A leucine in one of the target's helices lies against both helices of the starting minibinder, at one end of a largely nonpolar contact surface. The target is an HTH arsR-type domain-containing protein from Actinomycetota. All structures here are modeled, so every effect on binding is a prediction and not a measurement.

Target: MASATGSESTPSVDSAAAGTVHFPVRAALSRAQAEDTATVLRVVSDPTRLQILSLIHTSADQRARVTELTLALGLRQPTVSHHLKVMTEAGVVAREPIGREVWYHIVPTRLDAIADLLR

Starting binder: SEEYIEFIELLIKEFEEFRDAVLDMIENGELDPEQREKLMEIYDAATDLLDFLFEQREKAKEEAAN

That leucine is target L50. Binder helix 1 runs from it and the neighboring L53, S54 and H57 to target I114, A115 and L118, while helix 2 follows target A34 through L50. Each variant is built on and compared with the reference, the best design so far, which is initially the starting binder. Residues belong to the binder unless assigned to the target.

With F7L, L11I and L53I, the predicted affinity for the target falls sharply, and no reliable pose emerges. In the reference, F7 covers target L50, L53, S54 and H57, L11 grazes target V44 and L50, and L53 rests on target L50. All three replacements are hydrophobic, which suggests that shape matters here as well as nonpolar character.

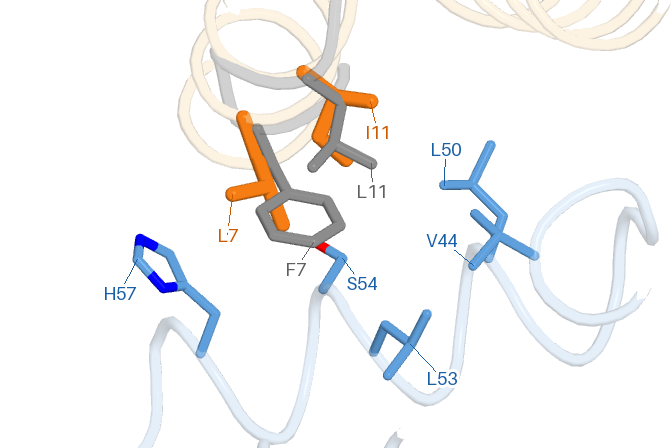
F7L and L11I overlaid on the reference pose near target V44, L50 and H57, with old side chains gray, new ones orange and target residues blue. Here and below, any dashes link polar atoms that lie close in one sampled model; the description keeps to bonds found in a majority of the models.

Modeled engagement of the target by the I8V, E41R, F52M variant wanes greatly. V8 loses the contact I8 makes with target L50, R41 only brushes target A38, and M52 keeps the partners of F52, target S45 through P47 and L50. The binder shifts, separating M25 from target L118 and L49 from target L41. No single mutation can be blamed.

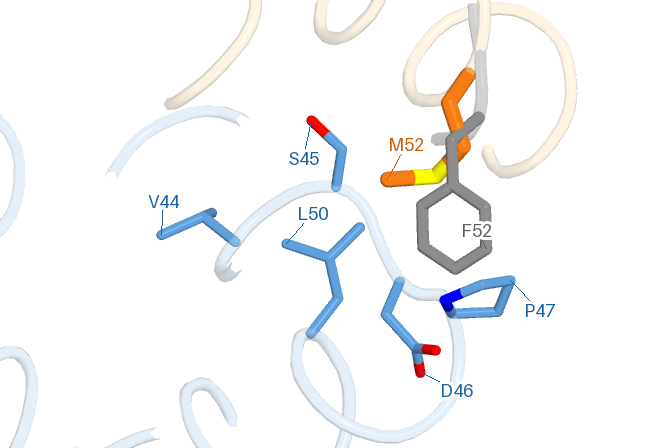
F52M beside target S45, D46, P47 and L50.

The pair F7R and F18L is expected to weaken the complex severely, and the binder cannot be placed with confidence. F7R brings a charge to a mostly nonpolar patch, while F18L shrinks the side chain that meets target I114, A115 and L118. Either could be costly.

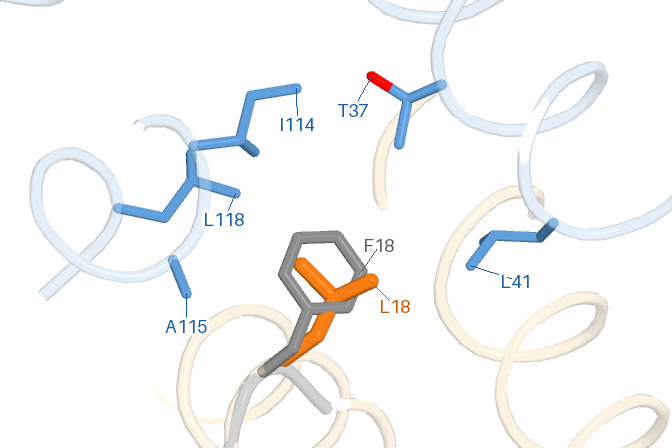
F18L overlaid on the reference pose near target I114, A115 and L118.

Together, E3Y, I8F and I42H push predicted binding far downward, again without a dependable pose. In the reference, E3 skims target S54 and T58, I8 touches target L50, and I42 lies against target A34 and T37. The larger rings may crowd helix 1, and histidine may be too polar to replace I42.

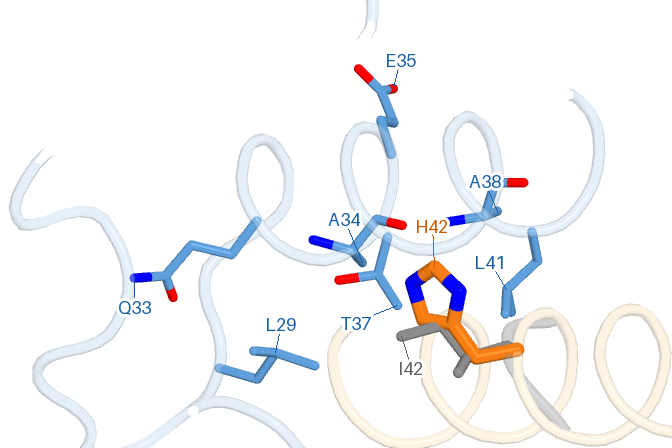
I42H overlaid on the reference pose near target A34 and T37.

Modeling suggests that, upon A21R and A45L, the binder gains affinity. L45, in helix 2, keeps target A38 and L41 and also reaches target R42, plausibly filling space that alanine leaves empty. R21, in helix 1, has no stable partner, whereas A21 grazes target L118. Elsewhere, F18 picks up target L41, E34 forms a salt bridge with target R31, and K38 leaves target S30. Both mutations enter the reference.

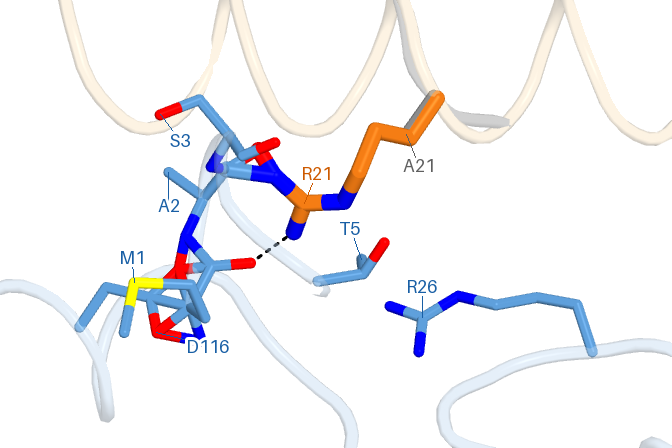
A21R near target R26 and D116, with the previous binder overlaid on the new pose.

For E3S with R21V, predicted binding is lower. S3 skims target S54 and T58 just as E3 does, and neither residue at position 21 holds a steady contact. F18 loses target L41, but contacts at the mutated sites do not explain the decline.

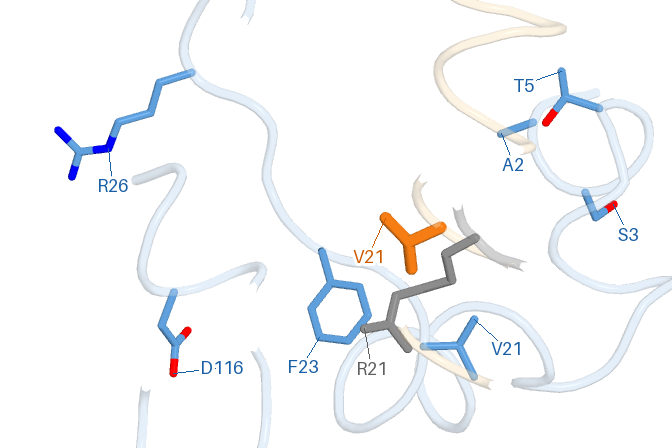
R21V near target F23, R26 and D116.

With E14K, F18M and F52A, the computed affinity rises. E14 has no steady partner, but K14 forms a salt bridge with target D112 and lies against target A115, so a positive charge appears to suit this spot. Flexible M18 keeps target L41 and trades target T37 for A115. A52 retains only light contact with target S45 and L50, where the phenylalanine is well seated.

The binder also shifts: F15 reaches target A115, and R21 hydrogen-bonds to the backbone of target A115 and L117. Y4 and F7 both leave target L50, and Y4 also leaves target Q51. A closer fit along the target's C-terminal stretch may outweigh these losses. All three mutations join the reference, their separate contributions unresolved.

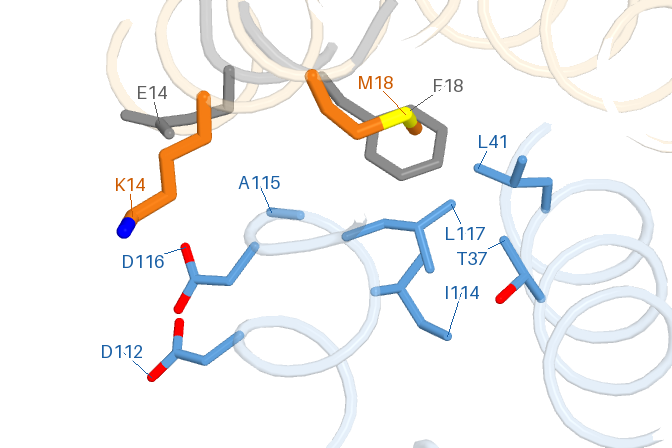
F18M and E14K near target L41, D112 and A115.

Predicted engagement by the G29A, K38F variant persists essentially unchanged. Loop position 29 has no steady target contact either way. F38 keeps target A34 and exchanges the lysine's salt bridge with target E35 for packing against target R31, perhaps an even trade. R21 loses target L118 and M25 loses target V25. The reference stands.

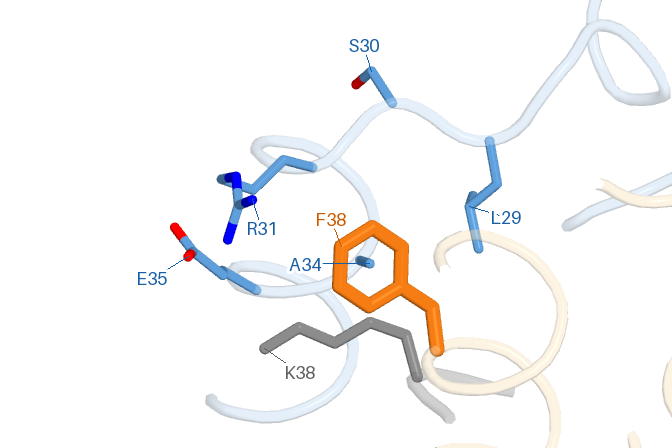
K38F among target R31, A34 and E35.

Combining R21D with L53S is expected to weaken the complex substantially. Aspartate cannot donate the hydrogen bonds that R21 makes to the target backbone, and D21 also loses target L118 and R119. Small, polar S53 keeps little of the leucine's contact with target L50. The K38 salt bridge disappears too, so the damage may have several sources.

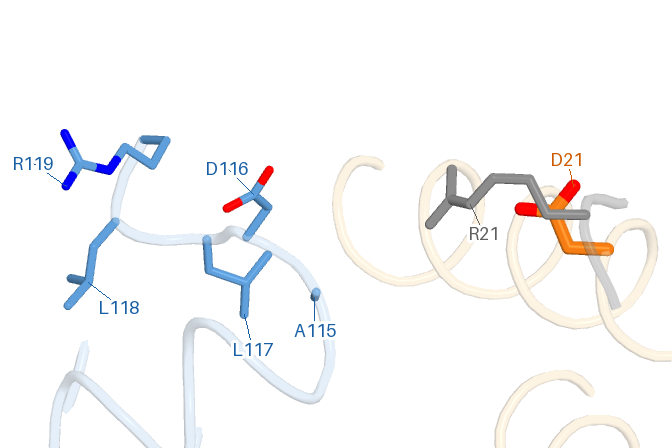
R21D beside target A115 through R119.

V22Q and E30L move modeled binding downward. Q22 makes fuller contact with target L118 than valine does, while L30 loses the loop's faint touch on target H22. M18 moves from target L41 to I114 and L117, K14 leaves target A115, and F15 leaves target I114. This rearrangement of helix 1 may cost more than it adds.

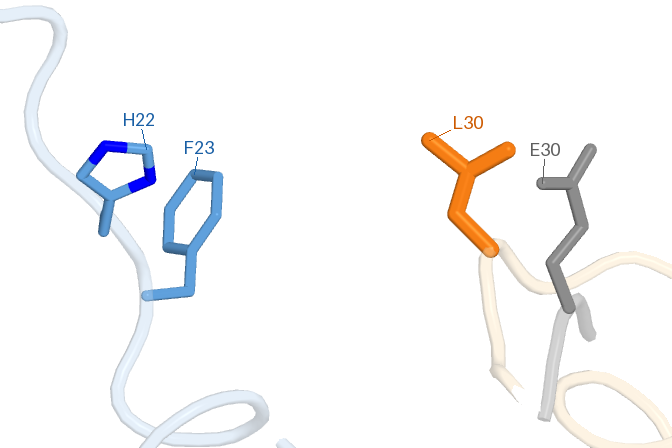
E30L near target H22 and F23.

Upon G29A, K38F and F54H, modeling suggests that the binder retains its affinity. F38 again gives up target E35 for R31, and positions 29 and 54 make no steady target contact before or after. Since the first two mutations are neutral as a pair, F54H also appears to matter little. None is adopted.

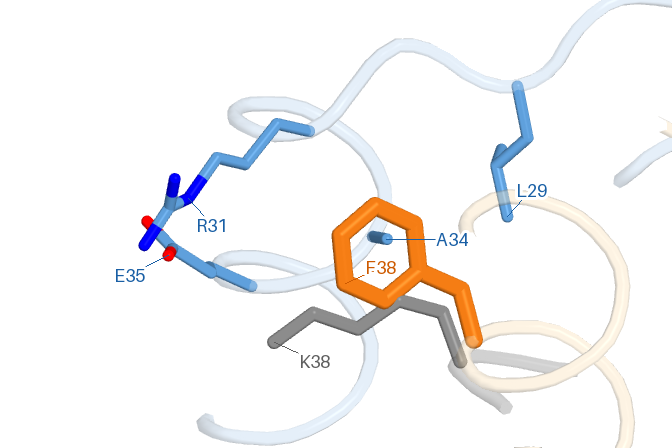
K38F near target L29, R31, A34 and E35.

For E41F with D48L, predicted binding is much lower, and the pose is uncertain. In the reference, E41 forms a salt bridge with target R42, and D48 lightly touches target S45. Phenylalanine cannot supply that charge pairing, and losing two acids from helix 2 probably makes it a poorer match for the target arginine.

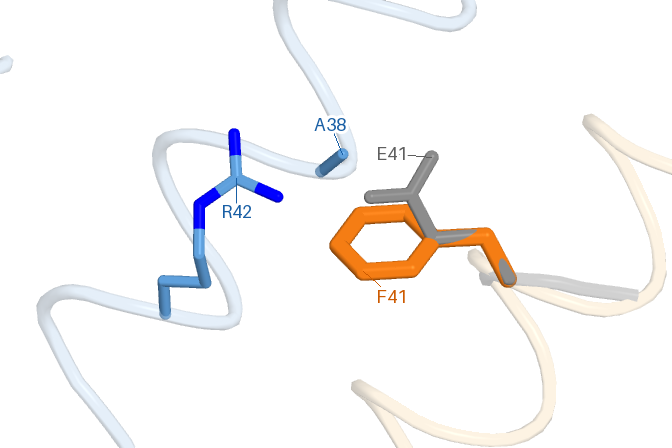
E41F overlaid on the reference pose near target A38 and R42.

With R21W and L49A, the expected affinity falls steeply. W21 meets target L29 and abandons the arginine's backbone hydrogen bonds. L49 lies against target V44, S45 and L50, whereas A49 only grazes target L41 and S45, probably leaving a gap. The binder shifts, and F15 and M18 both lose target A115.

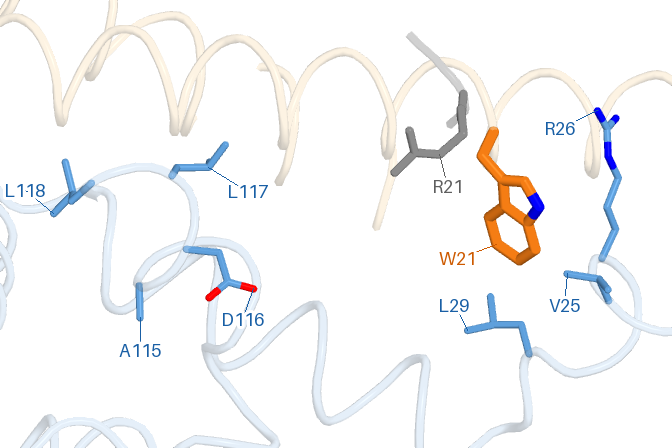
R21W near target L29 and A115 through L118.

Computed engagement by the F15K, Q56E variant drops markedly, with no trustworthy pose. F15 occupies the nonpolar patch of target L41, I114 and A115, where burying a lysine would likely be costly. Q56 touches target L50 and hydrogen-bonds to target S54, so Q56E puts a second new charge at the interface.

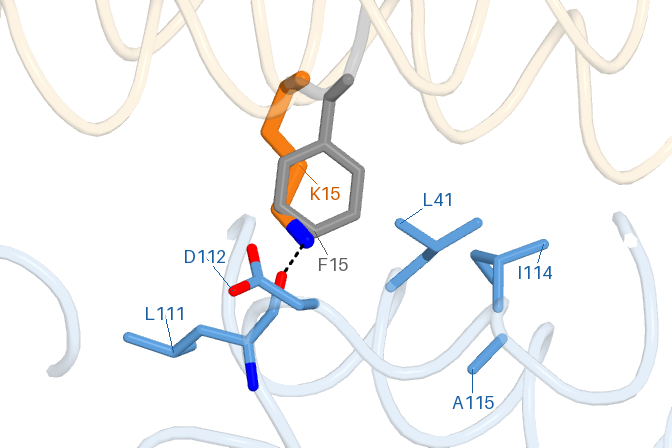
F15K near target L41, I114 and A115.

M25A, Q35N and K38F are expected to leave the complex about as stable as before. A25 loses target V25 and keeps only a trace of the contact with target L118. Q35 skims target R26, but N35 meets target A28 and L29 and hydrogen-bonds to the latter's backbone. F38 makes its earlier exchange. Gains and losses may cancel, and the reference is kept.

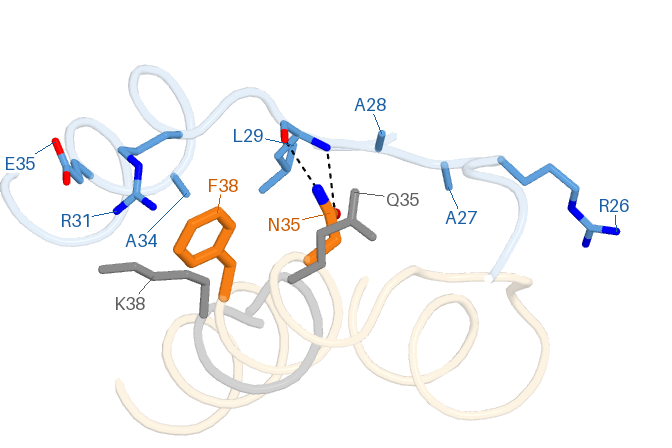
K38F and Q35N near target A28, L29, R31 and E35.

R21L and E41D drive predicted binding strongly downward. L21 still touches target L118 but has no side-chain hydrogen-bond donor. D41 keeps the charge yet loses the salt bridge with target R42, presumably because it is too short. The pose shifts, and Q56 loses its hydrogen bond to target S54.

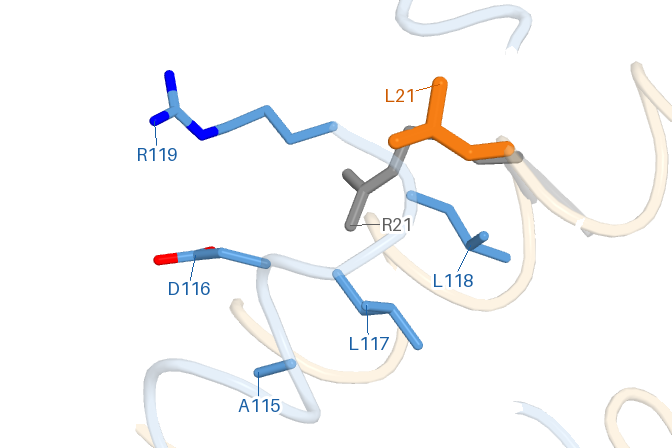
R21L beside target A115, L117 and L118.

Modeling suggests that the binder loses affinity upon F7L and E30L. F7 spans target L53, S54 and H57, but the smaller L7 reaches only H57. L30 again loses target H22, and K14 loses its salt bridge. E30L appears in another weakened variant, so the lost ring may not be the only cause.

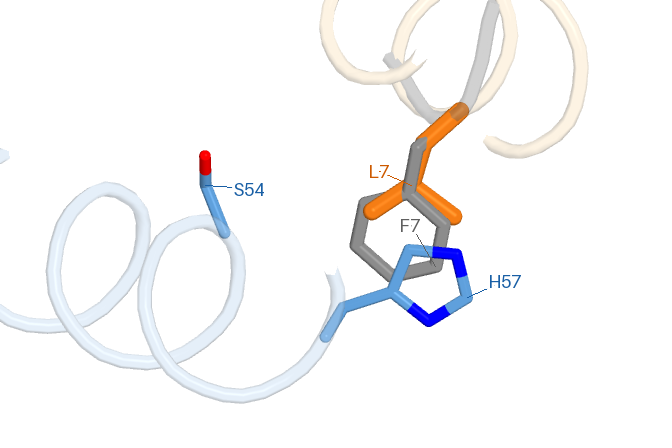
F7L near target S54 and H57, with the previous binder overlaid on the new pose.

For E3A, M25A and Q35N, predicted binding is roughly steady. A3 keeps a slight contact with target T58 and drops H57, while A25 again loses target V25. N35 only brushes target A27 and L29, without the earlier hydrogen bond. These positions appear to contribute little, and the reference is retained.

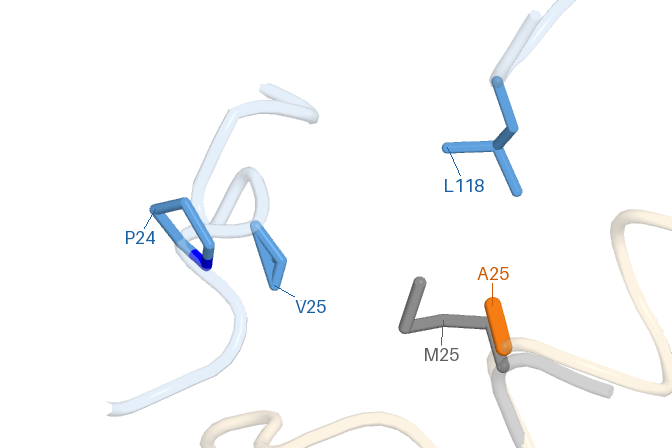
M25A near target V25 and L118.

The best design overall is the E14K, F18M, F52A variant, which also carries A21R and A45L. It is predicted to bind better than the starting binder, with a confidently modeled interface.

Final binder: SEEYIEFIELLIKKFEEMRDRVLDMIENGELDPEQREKLMEIYDLATDLLDALFEQREKAKEEAAN

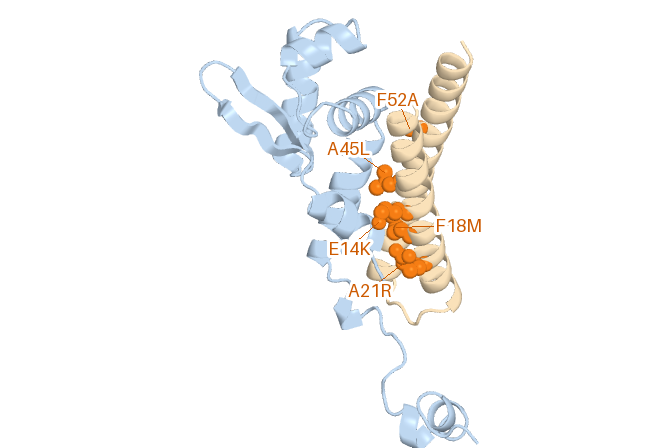
The final complex, with the target pale blue, the binder pale orange and side chains that differ from the start as orange spheres.

Because mutations come in groups, individual preferences remain inferences. The predictions favor a continuous nonpolar face: an aromatic ring at position 7 against target L53, S54 and H57, F15 and M18 around target L41 and A115, I42 against target A34 and T37, and leucines at 45, 49 and 53 along target A38 through L50. Around this face, they favor K14 opposite target D112, a full-length glutamate at 41 opposite target R42, and an arginine at 21 that donates hydrogen bonds to the target backbone. Positions 3, 25, 29, 35, 38 and 54 tolerate certain substitutions, and alanine suffices at 52 in the shifted pose. The predictions weigh against charges at 7 or 15, small side chains at 49 or 53, replacement of R21 or E41, and leucine at loop position 30.